# A minibinder for carbon monoxide dehydrogenase subunit G

The target is carbon monoxide dehydrogenase subunit G from Gammaproteobacteria. Its site is a face of β-strands, met by helices 1 and 3 of a 90-residue minibinder.

Target: MVLKFSGEHVIPATREEVWVALRSPEILQECIDGCEEMTALDTNEYEALVRVKLGPVRAKFRSIIRMLNVVAPESYTLAVNARGGNAGFGIGQAHVSLMPSESGTTLSYEVTGTVSGKLAQLGSRLFLSVANKMTASFFNKFCARWDNTRSA

Starting binder: SEEKKEKALERRFEEMENYLKVGEELVKELEEEGNFSEAVKKFKEFIEIAKEKFEEIREIDDIKEALKAIDELLNEFVRAFAALVNEINQ

A model of the two together, with the target as the first chain:
């Protein structure tokens, strides 16, 4: 099963501020729903432990996240290798770009991925629903960091 | 440090094994669906080539060289998968 989705968000911060925040394990852990751990293993390499509810199933993903093709502070490709234990495996990738705008920074992304094992039996509609909800929640929390940017 | 690089290489090998496993399972799924596309054939051929490259990379003695090679293979995987998705779903 192949998954694809994309989107844009306007973040009320400079491109440089957004770039630094997107590379902070602490900020990512705070903004990702269900993220229990986020650790920087090396430059451009993170390990995450994320608990996700997928309909009747609760899955705990241990993921390695690599940033590839990095053009600071403009763009990168995320490569995600997720292991959900007995539930199965997933791979994902996202092209992320940041463009300065009048209101701050426009973040654009295109995500593609696939899952195998028992996770594939849940169907693409459920995964897309969860992914969209998690993405919306992430950017709500992420942008809220600058709702009172006067206090940074 | 050499120990840190060795652990990083071990993680990369484990990750590439998972990429290839998931990729193979996806090819089987798409072939069973029967509506295929040169894209599925090309991705299957890429998976076969990537397995061979991975075995060659495992035999590289220089850890720094091996790390560079495996990261390049991951980039190739990312591009091949994106091409497949663009052909199948748009």
């Amino acid at each position: 099963m192949v998954l694809k989705f994309s989107g844009e968000h306007v973040i009320p911060a400079t491109r440089e501020e957004v770039w630094v925040a997107l590379r902070s394990p602490e900020i990512l852990q705070e903004c990702i729903d269900g993220c229990e751990e986020m650790t920087a293993l090396d430059t451009n390499e993170y390990e995450a432990l994320v608990r996700v509810k997928l309909g009747p199933v609760r899955a705990k993903f241990r993921s390695i996240i690599r940033m590839l093709n990095v053009v600071a502070p403009e763009s990168y490709t995320l490569a995600v290798n997720a292991r959900g234990g007995n539930a199965g495996f997933g791979i994902g990738q996202a092209h992320v770009s940041l463009m300065p705008s009048e209101s701050g920074t426009t973040l654009s992304y295109e995500v593609t991925g696939t899952v195998s094992g028992k996770l594939a039996q849940l169907g693409s509609r459920l995964f897309l629903s969860v992914a969209n909800k998690m993405t919306a929640s992430f950017f709500n929390k992420f942008c809220a960091r600058w709702d009172n940017t006067r206090s940074a | 440090s050499e120990e840190k690089k060795e652990k990083a290489l071990e993680r990369r090998f484990e990750e590439m094994e998972n990429y290839l496993k998931v990729g193979e399972e996806l090819v089987k799924e798409l072939e069973e669906e029967g509506n295929f596309s040169e894209a599925v054939k090309k991705f299957k051929e890429f998976i076969e080539i990537a397995k061979e490259k991975f075995e060659e990379i495992r035999e590289i003695d220089d850890i720094k060289e091996a790390l560079k090679a495996i990261d390049e293979l991951l980039n190739e995987f990312v591009r091949a998968f994106a091409a497949l998705v663009n052909e199948i779903n748009q």

All structures and binding changes here are computed, not measured in the lab. Each step mutates the parent, meaning the best binder so far.

## Two helices across the sheet

Step 1 makes R11K, V22I and V85N, and predicted binding falls steeply. In the parent, binder R11 forms a salt bridge with target E45, V22 rests on target F89 and I91, and V85 meets target V2, K4 and T112. Polar asparagine may suit that last spot poorly, but the variant cannot be placed reliably, so the cause is uncertain. The parent stays.

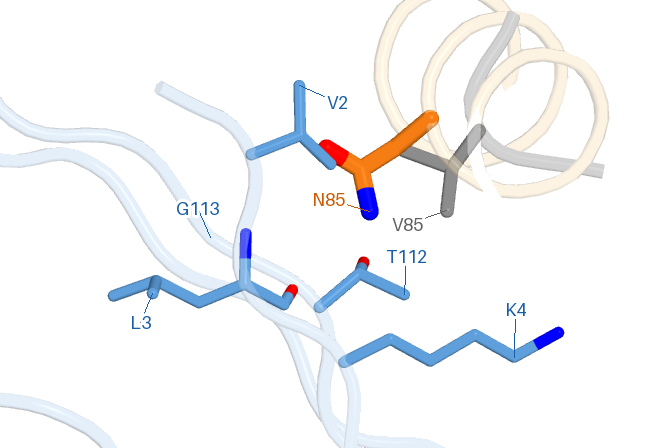
V85N overlaid on the parent's pose, with the old side chain gray, the new one orange, and target V2, K4 and T112 blue. The close-ups each come from a single predicted structure, whose polar contacts are dashed; the discussion ignores those that don't recur across predictions.

In step 2, the E14D and V78S variant is predicted to bind better. Position 14 trades its salt bridge with target R83 for a backbone hydrogen bond, while serine nearly loses target Q93. The benefit may lie elsewhere: binder N18 gains a hydrogen bond to the target G90 backbone, and binder D71 pairs with target R66. Both mutations carry forward.

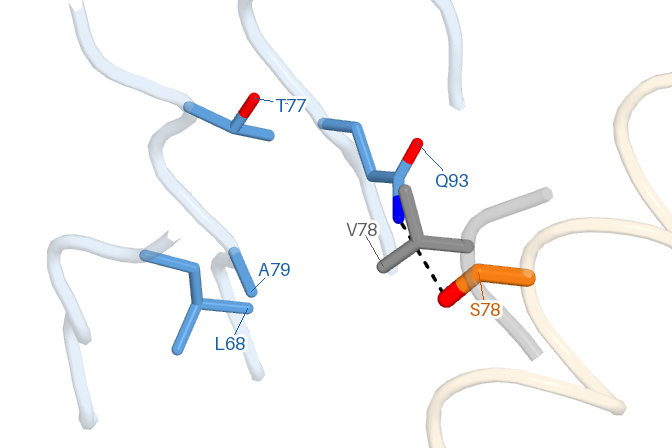
V78S beside target L68, T77, A79 and Q93.

Step 3, L26N with I88V, produces much looser modelled binding. Leucine lies against target M1, V2 and T114; asparagine hydrogen-bonds to M1 and T114 but leaves V2. Position 88 also loses its light touch on target V2, suggesting that polar bonds cannot replace nonpolar cover here. Neither is kept.

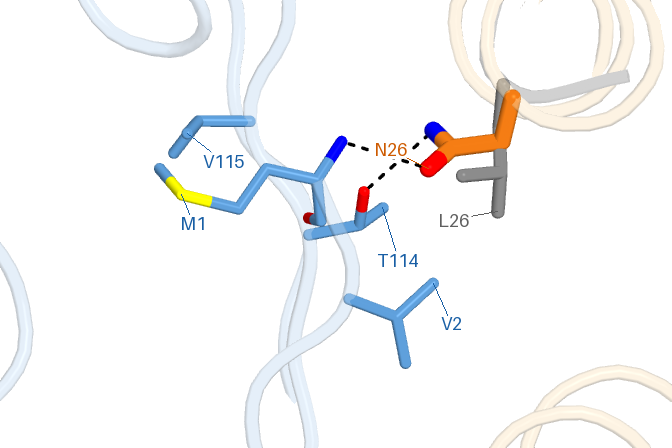
L26N beside target M1, V2 and T114.

## The charged end of helix 1

With R11Y, Y19Q and D71E in step 4, the predicted association deteriorates sharply. Tyrosine at 11 reaches target L41 and I64 but cannot replace the salt bridge to E45. Glutamine only grazes target I91, where the old ring packed, and position 71 loses target R66. The lost charge pairs plausibly contribute, and the parent stays.

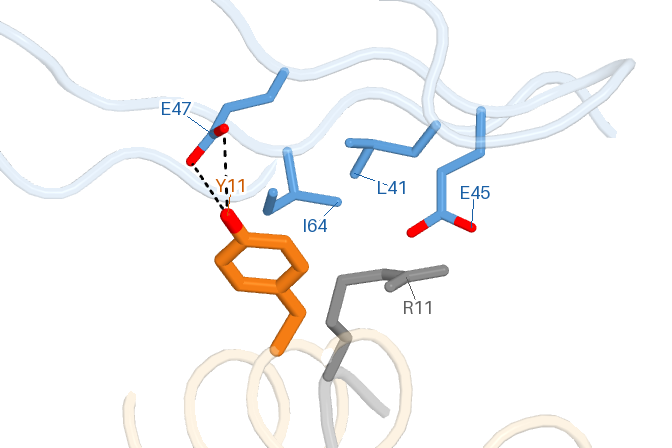
R11Y beside target L41, E45 and I64.

Step 5 brings R11L and E15A, which appear strongly unfavorable to computed binding. The salt bridges to target E45 and R66, respectively, disappear, although alanine keeps a backbone hydrogen bond to target N81. This patch seems to need complementary charges, which neither replacement carries. Both are dropped.

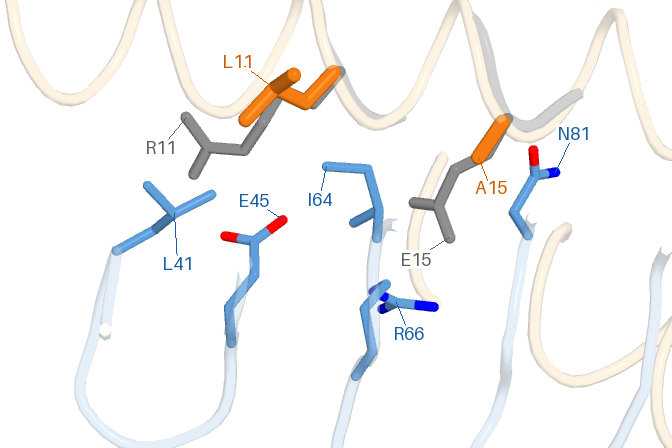
R11L and E15A beside target L41, E45, R66 and N81.

## Binder position 18 and the interface rim

Step 6 introduces N18F and S78V; relative to the parent, predicted binding improves. Phenylalanine gives up hydrogen bonds to target N81 and G90, but keeps the packing against N81, R83 and F89 and extends it to I91. A broad nonpolar ring plausibly suits this surface. The restored valine regains target Q93, so either mutation may be responsible. Both carry forward.

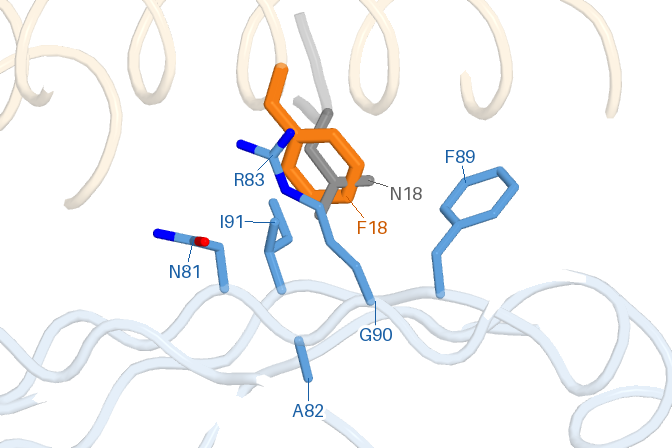
N18F beside target N81, R83, F89 and I91.

Step 7 makes F18H, L74I and I88T, and predicted binding moves downward. Histidine hydrogen-bonds to the target G90 backbone but loses I91. Isoleucine withdraws from target L68, and threonine leaves target V2. Reduced hydrophobic contact is the likely common thread, and the parent stays.

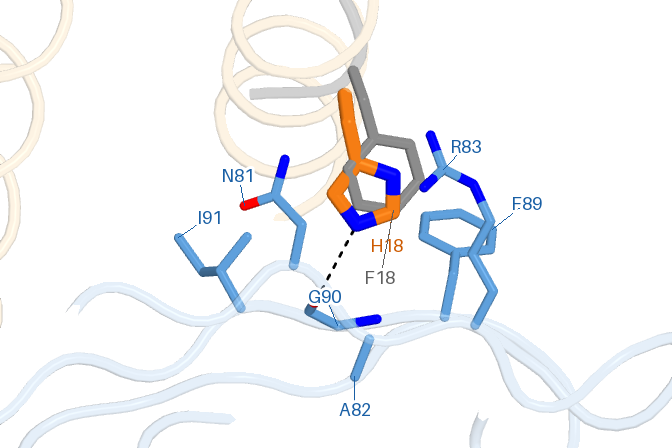
F18H beside target F89, G90 and I91.

In step 8, the D14T, E25V and N86Q variant is expected to bind about equally. Position 14 loses the salt bridge to target R83 that formed in step 6, and position 86 loses its hydrogen bond to target K4. Valine at 25 gains contact with target F89, which may compensate, or those polar links may matter little. None is kept.

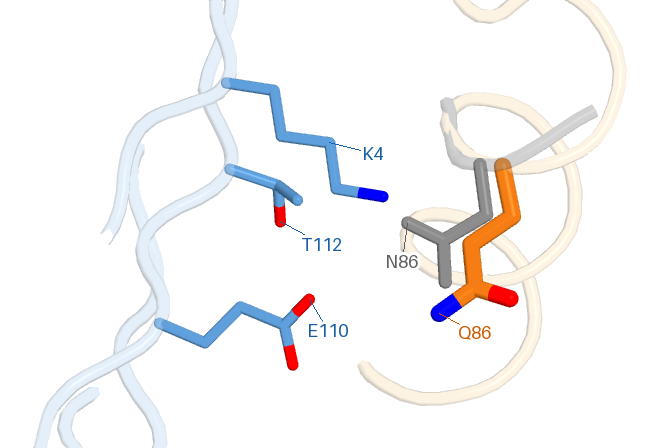
N86Q beside target K4, E110 and T112.

Step 9, F18Y with L26V, produces looser modelled binding. Tyrosine keeps the ring's contacts and adds hydrogen bonds to the target backbone at A82 and G90. However, the shorter valine loses target V2, and binder F81 loses target Q93 and T112. The lost packing may outweigh the new bonds, so tyrosine cannot be judged alone. Both are dropped.

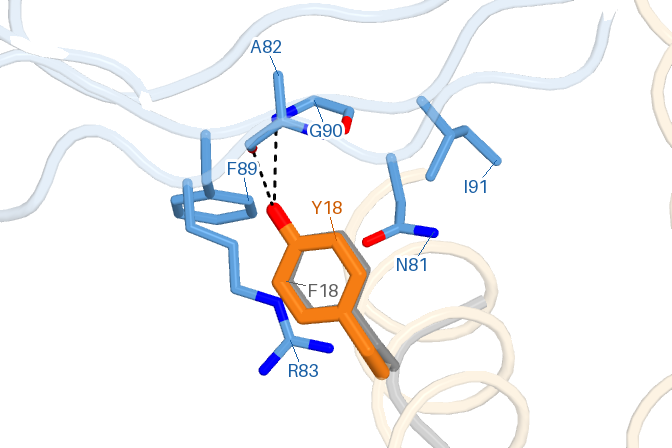
F18Y beside target A82, F89, G90 and I91.

With E25K and V78I in step 10, the predicted association holds. Lysine reaches target F89 and S116, where glutamate had no steady partner. Isoleucine stays against target Q93 without the backbone hydrogen bond. Both positions seem tolerant, and the parent stays.

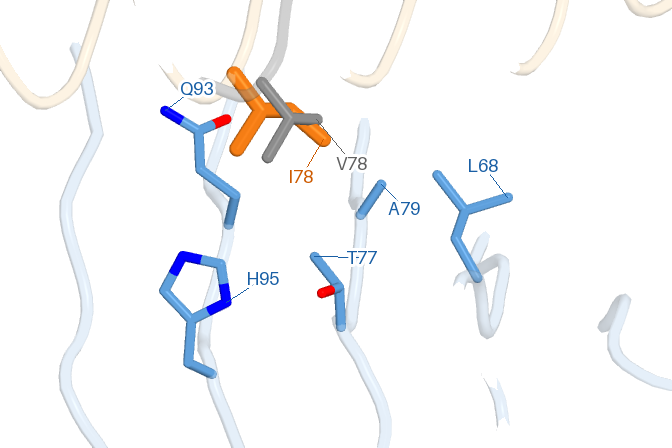
V78I beside target L68, A79 and Q93.

## Helix 3 and the target's terminal strands

Step 11 brings D14N, E15P and F81A, which appear highly unfavorable to computed binding. In the parent, the two acids pair with target R83 and R66, and binder F81 spans target I91, Q93 and T112 through T114. No dependable pose emerges for the variant. Lost charges, a proline-distorted helix and the missing ring could each contribute. All are dropped.

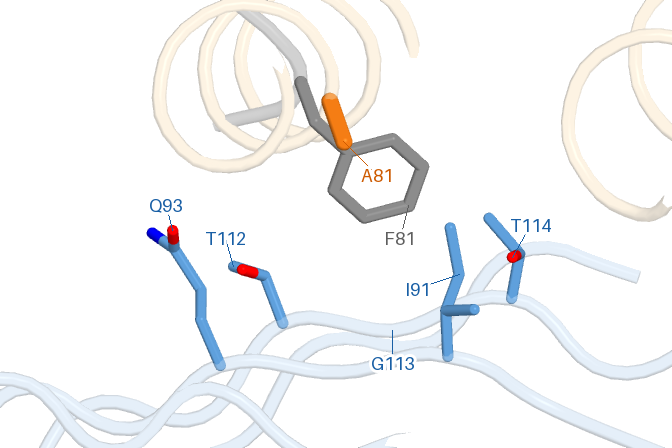
F81A beside target I91, Q93, T112 and T114.

Step 12 introduces Y19K, R79Q and N89F; predicted binding improves on the parent. Where asparagine only brushed target V2, L3 and K4, binder F89 now settles against them, plausibly anchoring the end of helix 3. Lysine at 19 gives up target V80 and I91 but hydrogen-bonds to N81. Position 79 has no steady contact before or after. Their separate contributions are unknown, and all three carry forward.

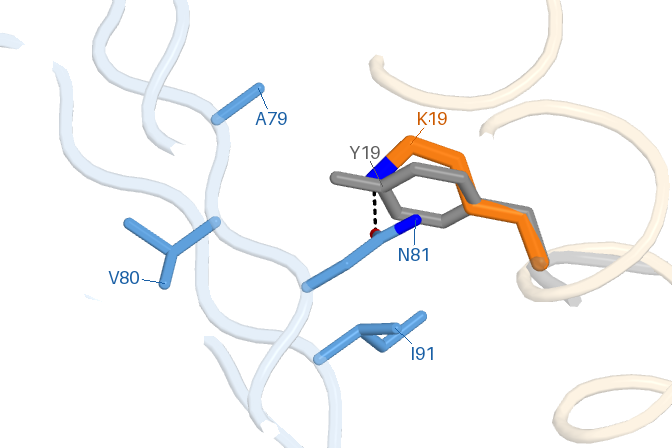
Y19K beside target V80, N81 and I91.

Step 13 makes N75D and F89I, and predicted binding stays about level. Aspartate keeps the hydrogen bond to target N69, and isoleucine still covers target V2, L3 and K4. Nonpolar bulk therefore seems sufficient at binder position 89, even without a ring. The parent stays.

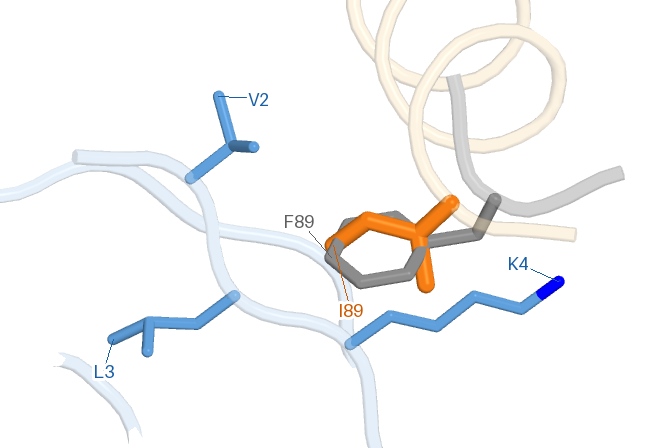
Binder F89I beside target V2, L3 and K4.

## Around target N81 and I91

In step 14, the F18N, E25V and L26V variant is predicted to bind worse. Asparagine loses target F89 and I91 and only skims N81 and R83. Position 25 remains marginal, and valine at 26 retains target V2 and T114. The missing ring is the likeliest cause, though it is not tested alone. None is kept.

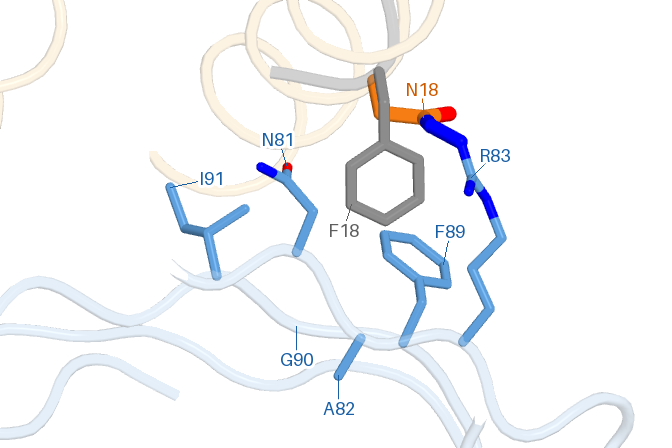
F18N beside target N81, R83, F89 and I91.

Step 15, F18H with K19M, produces far looser modelled binding. Histidine again loses target I91, despite gaining a hydrogen bond to N81. Methionine forfeits lysine's bond to target N81, and binder D71 parts from target R66. Both nonpolar and polar losses may contribute, and the parent stays.

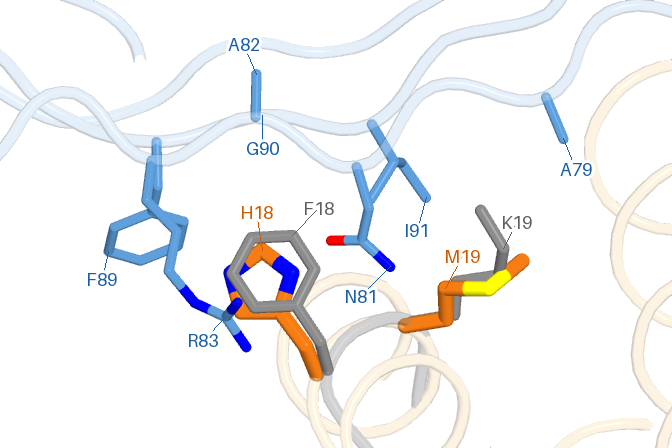
F18H and K19M beside target N81, R83, F89 and I91.

With D14M, L74K and F77W in step 16, the predicted association deteriorates greatly. Methionine loses the salt bridge to target R83, while lysine puts a positive charge near target R66, probably repelling it. Tryptophan, though larger than phenylalanine, keeps only slight contact with target I91. All are dropped.

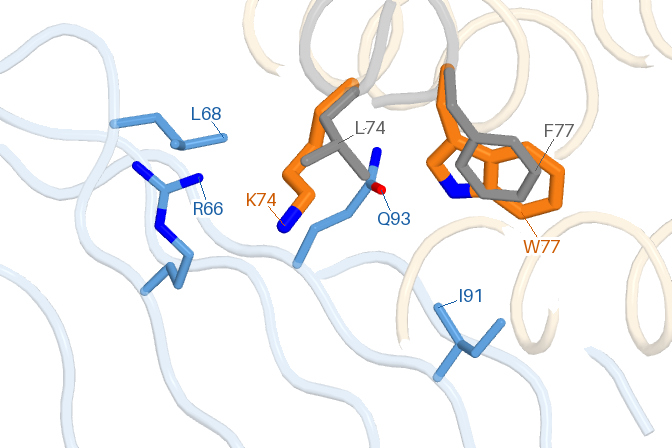
F77W and L74K beside target R66, L68, I91 and Q93.

## The whole interface

The best design comes from step 12 and is predicted to bind far better than the start. It carries E14D, N18F, Y19K, R79Q and N89F, with position 78 back at valine.

Final binder: SEEKKEKALERRFDEMEFKLKVGEELVKELEEEGNFSEAVKKFKEFIEIAKEKFEEIREIDDIKEALKAIDELLNEFVQAFAALVNEIFQ

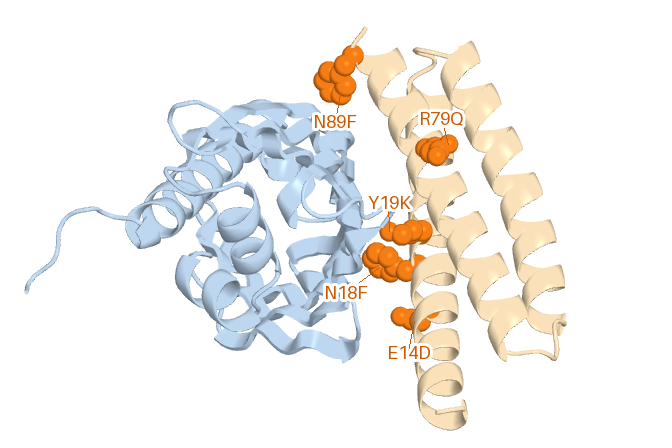
The final complex, with the target pale blue, the binder pale orange and side chains that differ from the start as orange spheres.

Because every step combines mutations, preferences at single positions remain inferences. The predictions favor nonpolar cover across the sheet: binder F18 and V22 over target F89 and I91, binder F77 on target I91, and binder F81 reaching from there to target T112 and T114. Around target V2, they favor binder L26, V85 and I88, with phenylalanine or isoleucine at 89.

They also favor matched polar partners: binder R11 with target E45, binder E15 and D71 with target R66, and binder K19 with target N81. Binder positions 14, 25, 75, 78 and 86 appear to allow some variation. The changes to avoid are removing the charges at 11 and 15, putting proline within helix 1, adding positive charge at 74 beside target R66, and shrinking the hydrophobic side chains or making them polar, even when new hydrogen bonds appear.